User: One phenylalanine in this target, an HPt domain-containing protein from Candidatus Marinimicrobia, holds three side chains of a nanobody at once. Which residue is it, and what lies around it?
Target sequence: MTEDYLNDPEFIIIRREYLDDLRAKAPENLASAQAGNFEPVRTFGHNLKGNGTSFGFQRISELGADIEKAAIEGAQDILLDRLPKLIEFLGEVTL
Starting nanobody: QVQLQESGGGLVQPGGSLRLSCAASGTIISRLLIGWYRQAPGKERELVASIFSPDFIKYAESVEGRFTISRDNVKNTLYLQMNSLKPEDTAMYYCRDFIHMSWGQGTQVTVSS

Structure prediction before any mutation:
């Protein structure tokens, strides 16, 4: 029941748009993390955590939680590990 | 069970404004992936605006700059503010919950001189 909507043809188009939006935003957030500007990265992580699973991507939500926590704590080294992993995942997933 | 009820439609002159409401019950609206569709006579339903998260809001090209989607978590209500209305905006407007594949019953918007 809860998974039927993920395969609806119209929603698959929206899921692709979600992925494309993230593909554009993730490199920008990596650059922000590299510059030590963690506030936008915290917000990005929060939104990934909150909506990734709803779009059918558990991995996006998991990375989002890590990114949000790291940004709150100022753990730049974790951000510079996790944001490239998100970018890699986004490059691998296809709909 | 999630239920959606639209309201706020009516007859308006070109250039006018309307605000549509979609009251959600059976869940918290912030848990929904939700948006507005419209269907003009003889045409297929088309997505007008969606708000899937604070940073993922989309508009149809034909309404961008004129319509604004928003939600009020306290009132559990989705809104569509429609400004600078045109005759081609005439349609039945529906709210849709993508997760539960639910539709409201619709509210008619008629823009005519």
């Amino acid at each position: 029941m809860t998974e039927d909507y993920l395969n609806d043809p119209e929603f698959i188009i929206i899921r692709r748009e979600y992925l494309d939006d993230l593909r554009a935003k993730a490199p920008e957030n990596l650059a922000s993390a590299q510059a030590g500007n963690f506030e936008p990265v915290r917000t990005f992580g929060h939104n990934l955590k909150g909506n990734g699973t709803s779009f059918g991507f558990q991995r996006i939500s998991e990375l989002g939680a890590d990114i949000e926590k790291a940004a709150i704590e100022g753990a730049q080294d974790i951000l510079l590990d996790r944001l490239p992993k998100l970018i890699e995942f986004l490059g691998e997933v296809t709909l | 069970q999630v239920q959606l009820q639209e309201s706020g439609g009516g007859l308006v002159q070109p250039g006018g404004s309307l605000r549509l409401s979609c009251a959600a019950s059976g869940t918290i609206i912030s848990r929904l992936l939700i948006g507005w569709y419209r269907q003009a006579p003889g045409k297929e339903r088309e997505l007008v605006a969606s708000i899937f998260s604070p940073d993922f809001i989309k508009y149809a090209e034909s309404v961008e700059g004129r319509f604004t989607i928003s939600r009020d978590n306290v009132k559990n209500t989705l809104y569509l503010q429609m400004n600078s209305l045109k005759p081609e905006d005439t349609a039945m407007y529906y709210c849709r919950d993508f997760i539960h594949m639910s539709w409201g019953q619709g509210t008619q918007v008629t823009v005519s001189s």

Advisor: It is the target's Phe55, counting sequentially along each chain rather than by an antibody scheme. The binder's Leu33 (CDR1), Phe52 and Phe56 (both CDR2) all touch it. The target's Phe11 and Ile14 extend the nonpolar patch and meet the binder's Phe98 (CDR3), while the target's Tyr5 meets Ile99 and Met101 (CDR3). Polar contacts surround this core: the binder's Arg96 (CDR3) pairs with the target's Asp8 and Glu10, and its Asp55 (CDR2) with Lys25. Every effect discussed here is read from interfaces scored in predicted structures, and no experiment has confirmed any of them.

User: Take candidate p.Phe56Lys/Phe98Tyr/Met101Ile. Phe56 lies against the target's Glu17, Tyr18, Asp21 and Phe55, Phe98 against Phe11 and Ile14, and Met101 against Asp4 and Tyr5. Stronger binder, weaker binder, or no change?

Advisor: Weaker binder, by a large predicted margin, so the starting design stays the running best. The model finds no dependable placement for the new side chains, so their contacts can't be read. Lysine's charge might suit Glu17 and Asp21, but it sits poorly beside nonpolar Phe55. That is only an inference, since three substitutions arrive together.

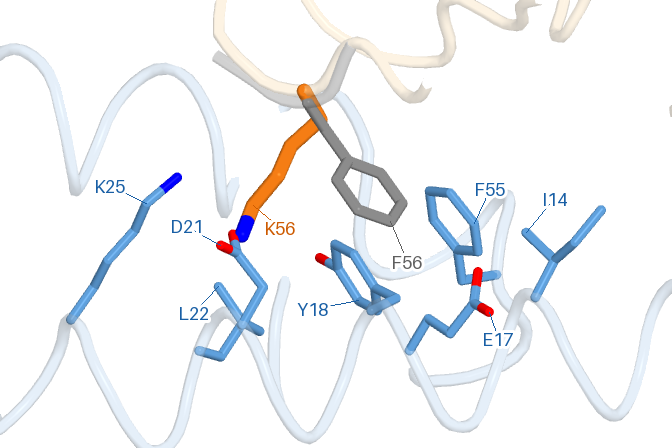
Phe56Lys near target residues Glu17, Tyr18, Asp21 and Phe55, laid onto the earlier pose, with the old side chain gray, the new one orange and the target blue. In every panel, a dashed line is a polar contact in that particular model; a bond that most other predictions lack is treated as absent in the text.

User: Next is p.Phe56Ala/Lys58Tyr/Arg96His. Phe56 has the contacts just described, Lys58 (CDR2) only grazes the target's Glu17, and Arg96 forms salt bridges with Asp8 and Glu10. Is this variant predicted to be the better binder?

Advisor: No, it is predicted to be much worse, and the running best is unchanged. Again there is no reliable pose to inspect. Alanine offers far less nonpolar surface than phenylalanine, and histidine carries positive charge less dependably than arginine. Either loss could contribute, but the candidate doesn't separate them.

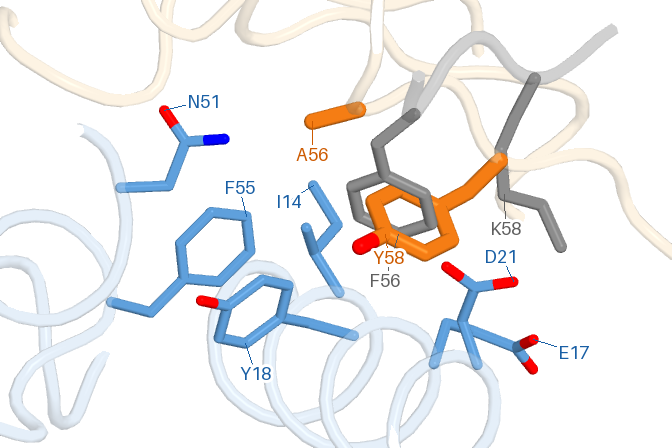
Phe56Ala and Lys58Tyr near target residues Glu17, Tyr18, Asp21 and Phe55.

User: How is binding affected by p.Phe52Leu/Phe98Trp/Ile99Arg? Phe52 touches the target's Ile14 and Phe55, Phe98 touches Phe11 and Ile14, and Ile99 touches Tyr5.

Advisor: It isn't, really: the prediction is about level with the running best, which stays as it was. Leu52 keeps Ile14 and Phe55 and adds Phe11. Trp98 keeps its old contacts and adds Tyr5, while Arg99 hydrogen-bonds to Ser54. Elsewhere, the binder's Asp55 loses its salt bridge and backbone hydrogen bond to Lys25 but gains a hydrogen bond to Asn51. Gains and losses may simply offset each other.

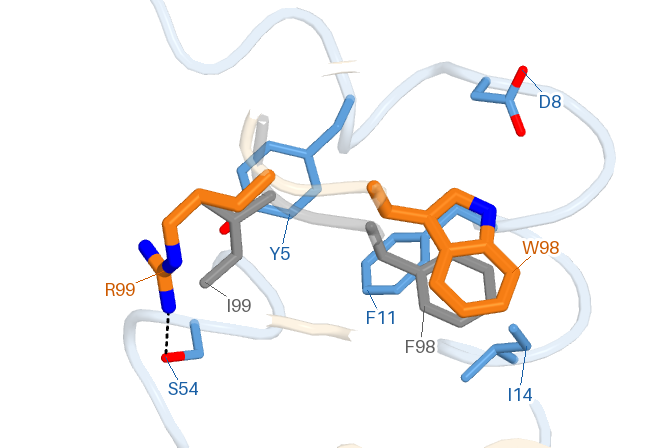
Phe98Trp and Ile99Arg near target residues Tyr5, Phe11, Ile14 and Ser54.

User: Candidate p.Phe52Met/Phe56Val/Phe98Leu changes three phenylalanines, which between them cover the target's Phe11, Ile14, Glu17, Tyr18, Asp21 and Phe55. Which bin does it fall in: stronger, weaker or no change?

Advisor: Weaker, with a large predicted drop, so nothing carries forward. No trustworthy arrangement emerges for the new residues. All three remain nonpolar, so greasiness alone doesn't seem to be enough. Losing three aromatic rings at once may cost too much contact, though the share of each is unknown.

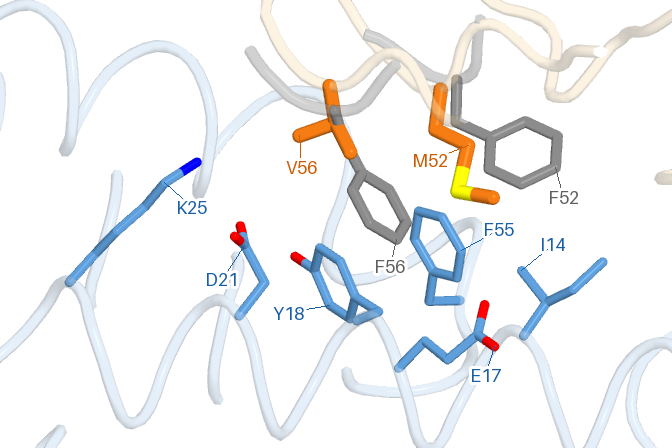
Phe52Met and Phe56Val near target residues Ile14, Glu17, Tyr18 and Phe55, laid onto the earlier pose.

User: Is p.Leu33Ser/Phe56Met/Phe98Met predicted to be the better binder? Leu33 rests on the target's Phe11, Ser54 and Phe55, and the two phenylalanines keep the contacts already given.

Advisor: No, predicted far worse, and the running best holds. The modelled interface is too uncertain to assign new contacts. Serine is small and polar, a doubtful partner for Phe11 and Phe55, but the two methionines change the surface at the same time, so the blame can't be assigned.

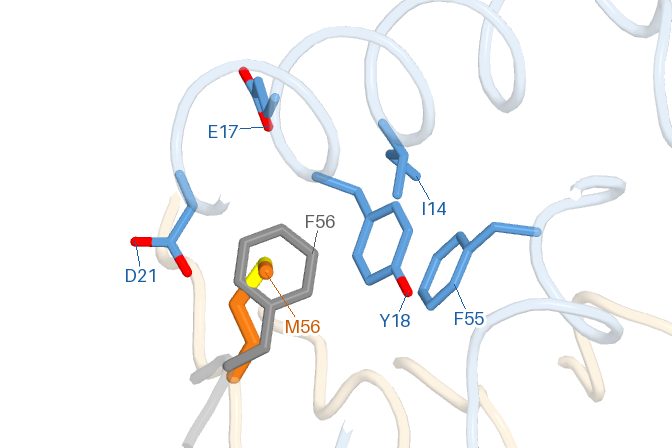
Phe56Met near target residues Glu17, Tyr18, Asp21 and Phe55.

User: And how does p.Asp55His/Arg96Asn/Ile99Trp affect binding? Asp55 has a salt bridge and a backbone hydrogen bond to the target's Lys25 and a hydrogen bond to Asn47. Arg96 pairs with Asp8 and Glu10, and Ile99 touches Tyr5.

Advisor: Negatively, and by a lot, according to the prediction; the running best is still the starting design. The new side chains have no settled position. The likely cost is electrostatic: asparagine can't replace arginine's charge beside two acids, and histidine lacks the negative charge that suits Lys25. Ile99Trp may matter too.

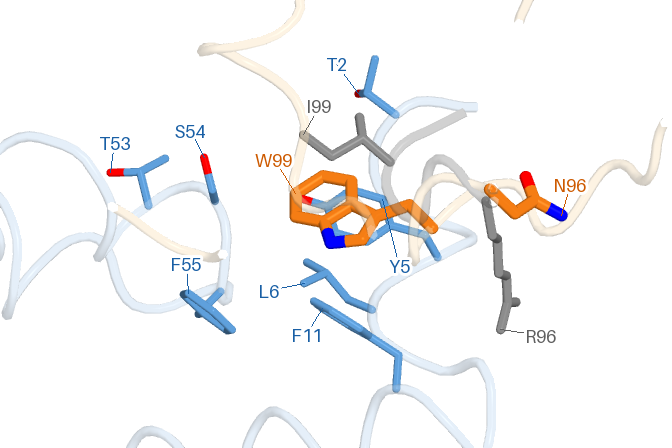
Arg96Asn and Ile99Trp near target residues Tyr5, Phe11, Ser54 and Phe55, laid onto the earlier pose.

User: Sort p.Leu33Ile/Phe52Leu/Phe98Tyr for me. Leu33 touches the target's Phe11, Ser54 and Phe55, Phe52 touches Ile14 and Phe55, and Phe98 touches Phe11 and Ile14.

Advisor: Stronger binder, by a plain predicted margin, so all three substitutions carry forward. Ile33 and Tyr98 keep the contacts of the residues they replace, while Leu52 keeps only Ile14. The binder's Pro54 (CDR2) now meets Asn47, but Ser53 loses its hydrogen bond to Asn51 and Phe56 no longer touches Tyr18. The contact list doesn't account for the gain. A better fit within the nonpolar core is possible, but unproven.

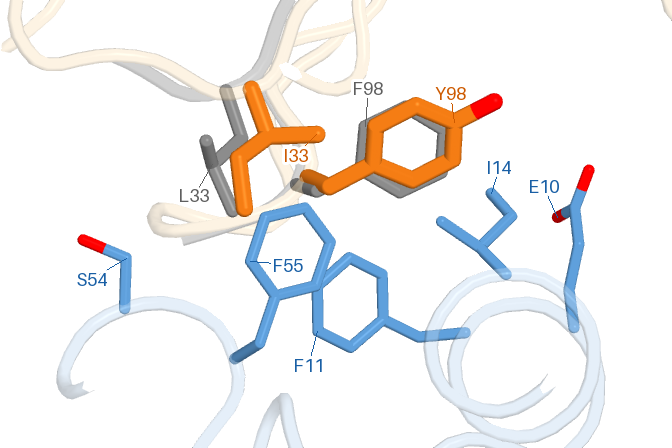
Leu33Ile and Phe98Tyr near target residues Glu10, Phe11, Ile14, Ser54 and Phe55.

User: From that new running best, is p.Ile33Val/Pro54Ser/Phe56His predicted to be better? Ile33 touches the target's Phe11, Ser54 and Phe55, Pro54 touches Asn47, and Phe56 now touches Glu17 and Asp21.

Advisor: No, predicted much worse, so the running best stays put. The model doesn't commit to a pose. Valine is slightly smaller than isoleucine, and serine and histidine are more polar than the residues they replace, so lost nonpolar contact is a reasonable guess. Which change matters most is unclear.

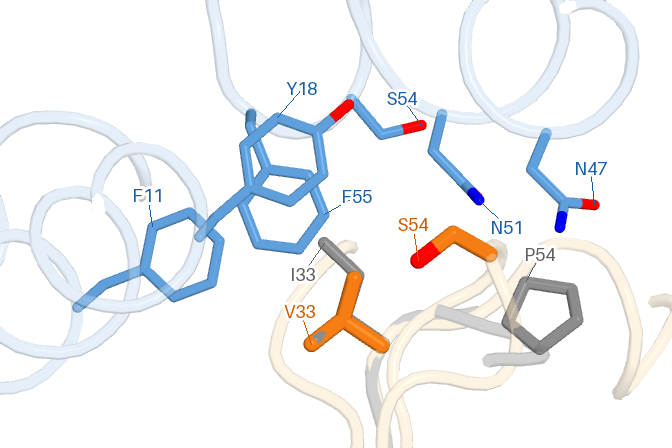
Ile33Val and Pro54Ser near target residues Phe11, Asn47, Asn51 and Phe55, laid onto the earlier pose.

User: How's binding affected by p.Pro54Arg/Asp55Met/Ile99Tyr? Pro54 touches the target's Asn47, Ile99 touches Tyr5, and Asp55 pairs with Lys25 although the acidic Asp21 is also close.

Advisor: Negatively, with a large predicted loss; none of it is kept. No firm contacts can be read for the replacements. Methionine removes the charge that pairs with Lys25, while arginine puts a positive charge near that same lysine. Both are plausible costs, and Ile99Tyr can't be excluded.

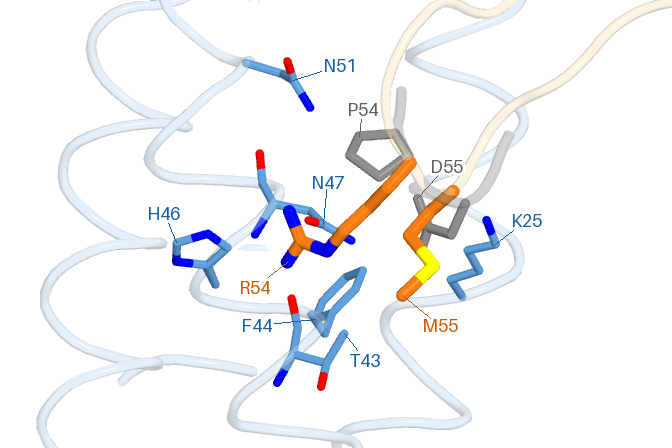
Pro54Arg and Asp55Met near target residues Lys25, Asn47 and Asn51, laid onto the earlier pose.

User: Stronger, weaker or no change for p.Pro54Val/Phe56Asp/Lys58Gly? Pro54 touches the target's Asn47, Phe56 touches Glu17 and Asp21, and Lys58 now has a salt bridge with Glu17.

Advisor: Weaker, by a wide predicted margin, and the running best is unchanged. The interface has no confident arrangement. Here the charges offer a fair explanation: Asp56 adds a negative charge near Glu17 and Asp21, while Gly58 removes the positive one paired with Glu17. Their separate effects remain unknown.

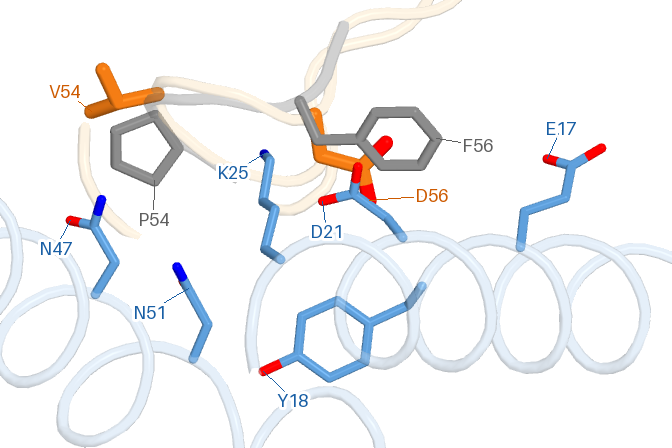
Pro54Val and Phe56Asp near target residues Glu17, Asp21, Lys25 and Asn47, laid onto the earlier pose.

User: Is p.Arg31Ser/Asp55Gly/Phe56Tyr the better binder by prediction? Arg31 (CDR1) only brushes the target's Ser54, Asp55 pairs with Lys25, and Phe56 touches Glu17 and Asp21.

Advisor: No, far worse as modelled, so it is set aside. The new contacts can't be resolved. Tyrosine keeps the aromatic ring, so the loss of Asp55's charge opposite Lys25 is one likely contributor. The grouping still prevents a firm verdict on any of the three.

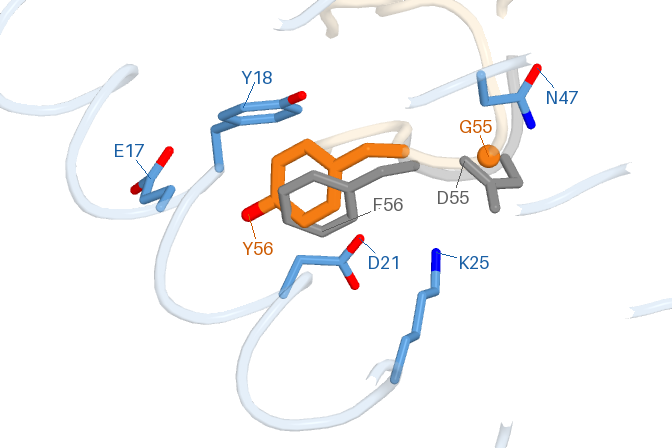
Asp55Gly and Phe56Tyr near target residues Glu17, Tyr18, Asp21, Lys25 and Asn47.

User: How does p.Ile33Leu/Leu52Phe/Ile99Pro affect binding? It restores two starting residues. Ile33 touches the target's Phe11, Ser54 and Phe55, Leu52 touches Ile14, and Ile99 touches Tyr5.

Advisor: Negatively, and the predicted drop is large; the running best survives. Yet this time there are contacts to see. Leu33 keeps all three partners, Phe52 adds Phe55, and Pro99 touches Met1 as well as Tyr5. Phe56 also regains Tyr18 and Phe55. The contacts don't explain the result, which shows that a longer list need not mean a better design.

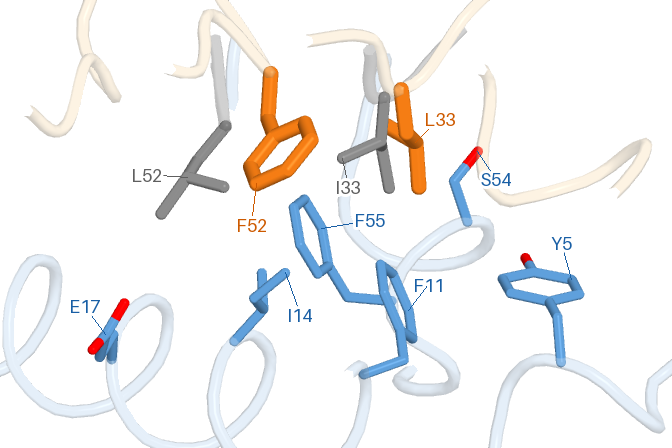
Ile33Leu and Leu52Phe near target residues Phe11, Ile14, Ser54 and Phe55.

User: Which bin for p.Ile33Leu/Ser53Leu/Asp55Asn? Ile33 has the same three partners, Ser53 (CDR2) lies just within reach of the target's Asn51, and Asp55 pairs with Lys25.

Advisor: Weaker binder, again by a large predicted margin. Leu33 keeps Phe11 and Ser54 but loses Phe55, Leu53 rests on Asn51, and Asn55 makes only slight contact with Asn47. The salt bridge between Lys58 and Glu17 also disappears. Lost charge pairing is a sensible reason, since asparagine is neutral, but the substitutions aren't separated. The running best is unchanged.

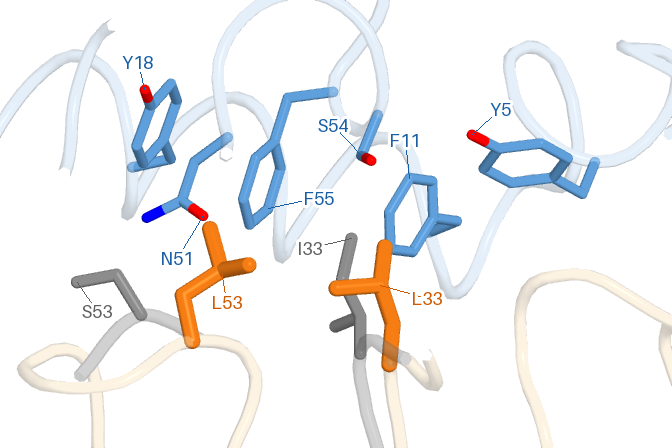
Ile33Leu and Ser53Leu near target residues Phe11, Asn51, Ser54 and Phe55.

User: Is p.Pro54Tyr/Lys58Tyr/Tyr98Leu predicted to be better? Pro54 touches the target's Asn47, Lys58 pairs with Glu17, and Tyr98 touches Phe11 and Ile14.

Advisor: No, it is predicted to be much worse and isn't adopted. The model leaves the new side chains without a dependable position. Tyrosine at 58 can't supply lysine's positive charge to Glu17, and Leu98 gives up an aromatic ring beside Phe11. Either could hurt, as could the bulkier residue at 54.

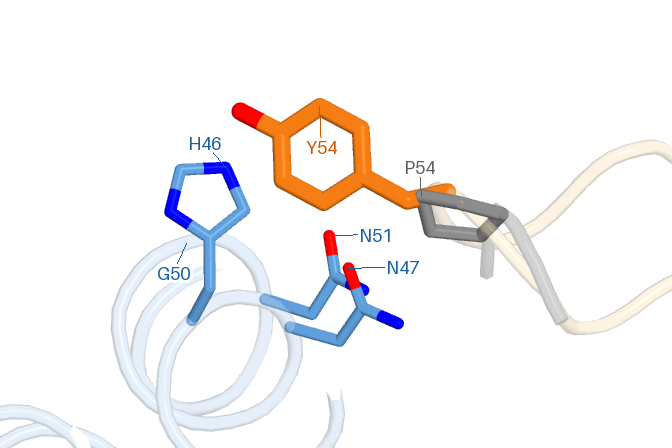
Pro54Tyr near target residues His46, Asn47, Gly50 and Asn51.

User: How's binding affected by p.Leu52Ile/Ser53Thr/Phe56Leu? Leu52 touches the target's Ile14, Ser53 barely reaches Asn51, and Phe56 touches Glu17 and Asp21.

Advisor: Positively, with a large predicted gain, so all three are carried into a new running best. Ile52 now reaches Ile14, Glu17, Tyr18 and Phe55, and Thr53 touches Tyr18 and Phe55, while Leu56 keeps only Asp21. Pro54 loses Asn47, and Asp55 loses both its links to Lys25. Fuller nonpolar contact around Phe55 probably outweighs those losses, though the three can't be credited separately.

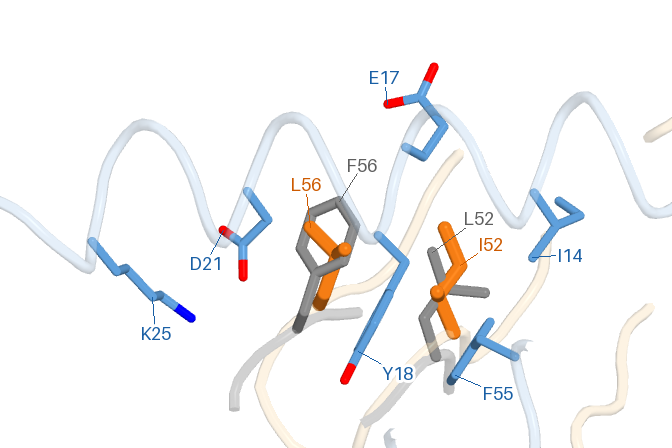
Leu52Ile and Phe56Leu near target residues Ile14, Glu17, Tyr18, Asp21 and Phe55.

User: Sort p.Ile33Thr/Ile52Asn/Thr53His. Ile33 touches the target's Phe11, Ser54 and Phe55, and the other two hold the contacts just listed.

Advisor: Weaker binder, by a large predicted margin, leaving the running best in place. No clear pose is available. All three positions touch Phe55, and the replacements make that area more polar, which probably suits the nonpolar ring badly. How the loss divides among them is open.

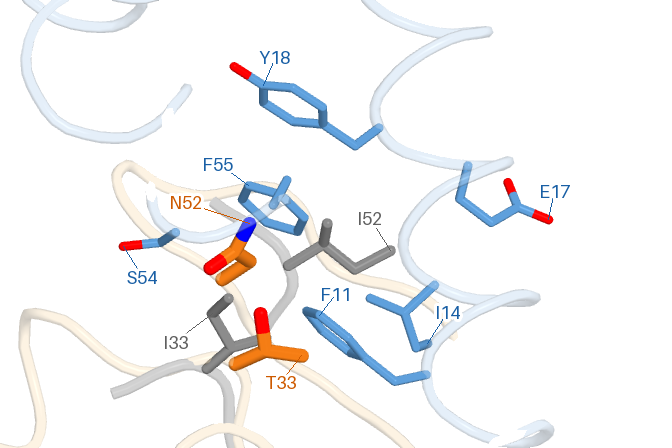
Ile33Thr and Ile52Asn near target residues Phe11, Ile14, Tyr18 and Phe55, laid onto the earlier pose.

User: Is p.Arg96Lys/Ile99Val/Met101Leu the better binder by prediction? Arg96 now has a salt bridge with the target's Asp8 alone, Ile99 touches Tyr5, and Met101 touches Asp4, Tyr5 and Asp8.

Advisor: No, it is predicted to be comparable, so the running best is retained. Lys96 keeps the salt bridge and also touches Glu10, Val99 stays on Tyr5, and Leu101 keeps Tyr5 and Asp8 but loses Asp4. These substitutions preserve charge or nonpolar character, which probably explains the small effect.

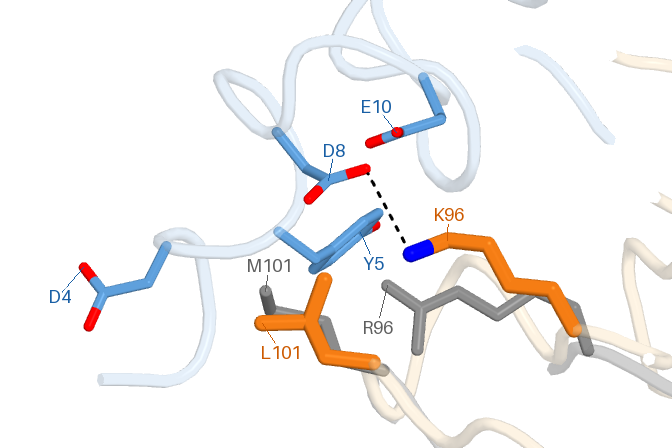
Arg96Lys and Met101Leu near target residues Asp4, Tyr5, Asp8 and Glu10.

User: How does p.Arg31Glu/Tyr98Phe/Ile99Pro affect binding? Arg31 has no steady contact, Tyr98 touches the target's Glu10, Phe11 and Ile14, and Ile99 touches Tyr5.

Advisor: Negatively, and strongly so in the prediction; the running best stays. Phe98 keeps its partners and adds Tyr5, but Pro99 hardly meets Tyr5 and Met101 loses Asp8. Glu31 still has no steady contact, while the framework's Arg45 gains a salt bridge with Glu10. Weaker contact at Tyr5 may contribute, but it seems too little to explain so large a drop.

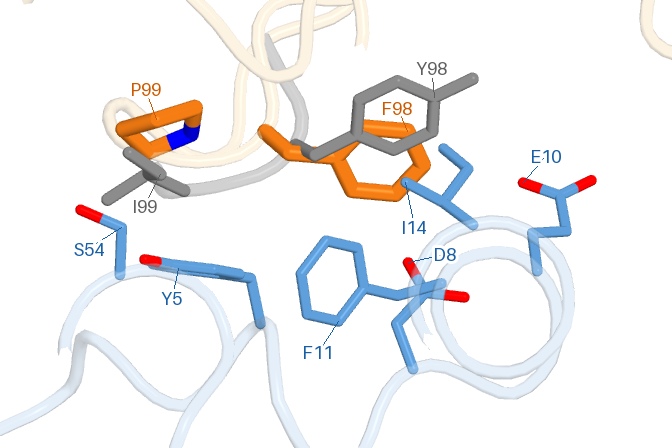
Tyr98Phe and Ile99Pro near target residues Tyr5, Glu10, Phe11 and Ile14.

User: And p.Ile33Leu/Tyr98Phe/Ile99Leu: stronger, weaker or no change? Ile33 touches the target's Phe11, Ser54 and Phe55, and the other two have the contacts just given.

Advisor: Weaker, by a large predicted margin, so it isn't adopted. Leu33 loses Ser54, but Phe98 and Leu99 keep every partner, and the framework's Tyr37 gains a hydrogen bond to Glu10. The contacts offer no adequate reason. Subtle differences in side-chain shape may matter, but that is a guess.

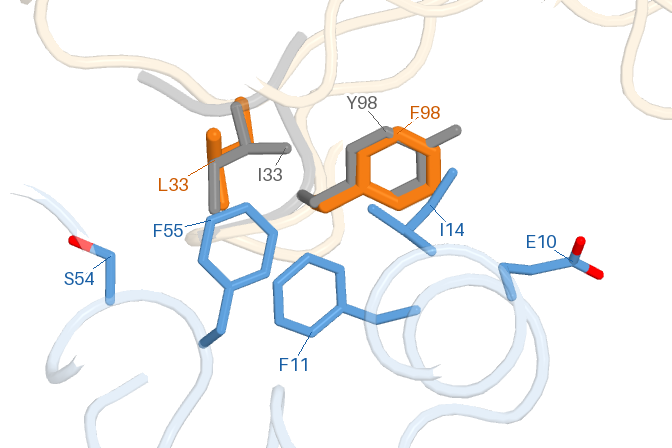
Ile33Leu and Tyr98Phe near target residues Glu10, Phe11, Ile14, Ser54 and Phe55.

User: Which design is best overall, then, and what does this target want from a binder?

Advisor: The best is the running best formed by p.Leu52Ile/Ser53Thr/Phe56Leu, predicted to be far better than the start. Relative to the start it carries p.Leu33Ile/Phe52Ile/Ser53Thr/Phe56Leu/Phe98Tyr.
Best design: QVQLQESGGGLVQPGGSLRLSCAASGTIISRLIIGWYRQAPGKERELVASIITPDLIKYAESVEGRFTISRDNVKNTLYLQMNSLKPEDTAMYYCRDYIHMSWGQGTQVTVSS

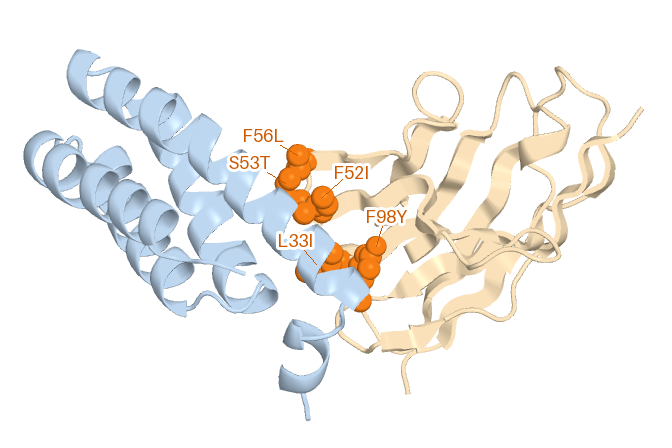
The whole final complex, with the target pale blue, the binder pale orange and the side chains that differ from the start shown as orange spheres.

User: What general lessons follow?

Advisor: The predictions favor a nonpolar core around the target's Phe11, Ile14 and Phe55: isoleucine at binder positions 33 and 52, threonine at 53 and leucine at 56. Polar replacements at 33 and 52 appear only in losing groups, but so do some nonpolar ones, so shape may matter as well. At 98 an aromatic side chain looks safest. Phenylalanine, tyrosine and tryptophan each appear in a design that holds up, leucine and methionine in none.

Around that core, charge should complement the target. Position 96 wants a positive side chain for Asp8, and lysine can stand in for arginine. Lys58 suits Glu17, and Asp55 is best kept, even though its link to Lys25 is absent from the best design. Next to Tyr5, position 99 tolerates valine and, in the earlier background, arginine, while proline loses both times. Leucine is acceptable at 101. Every replacement of Pro54 falls in a losing group, so it is prudent to leave it alone.

Nearly all of this rests on substitutions made together, so these are preferences to test one at a time, not rules.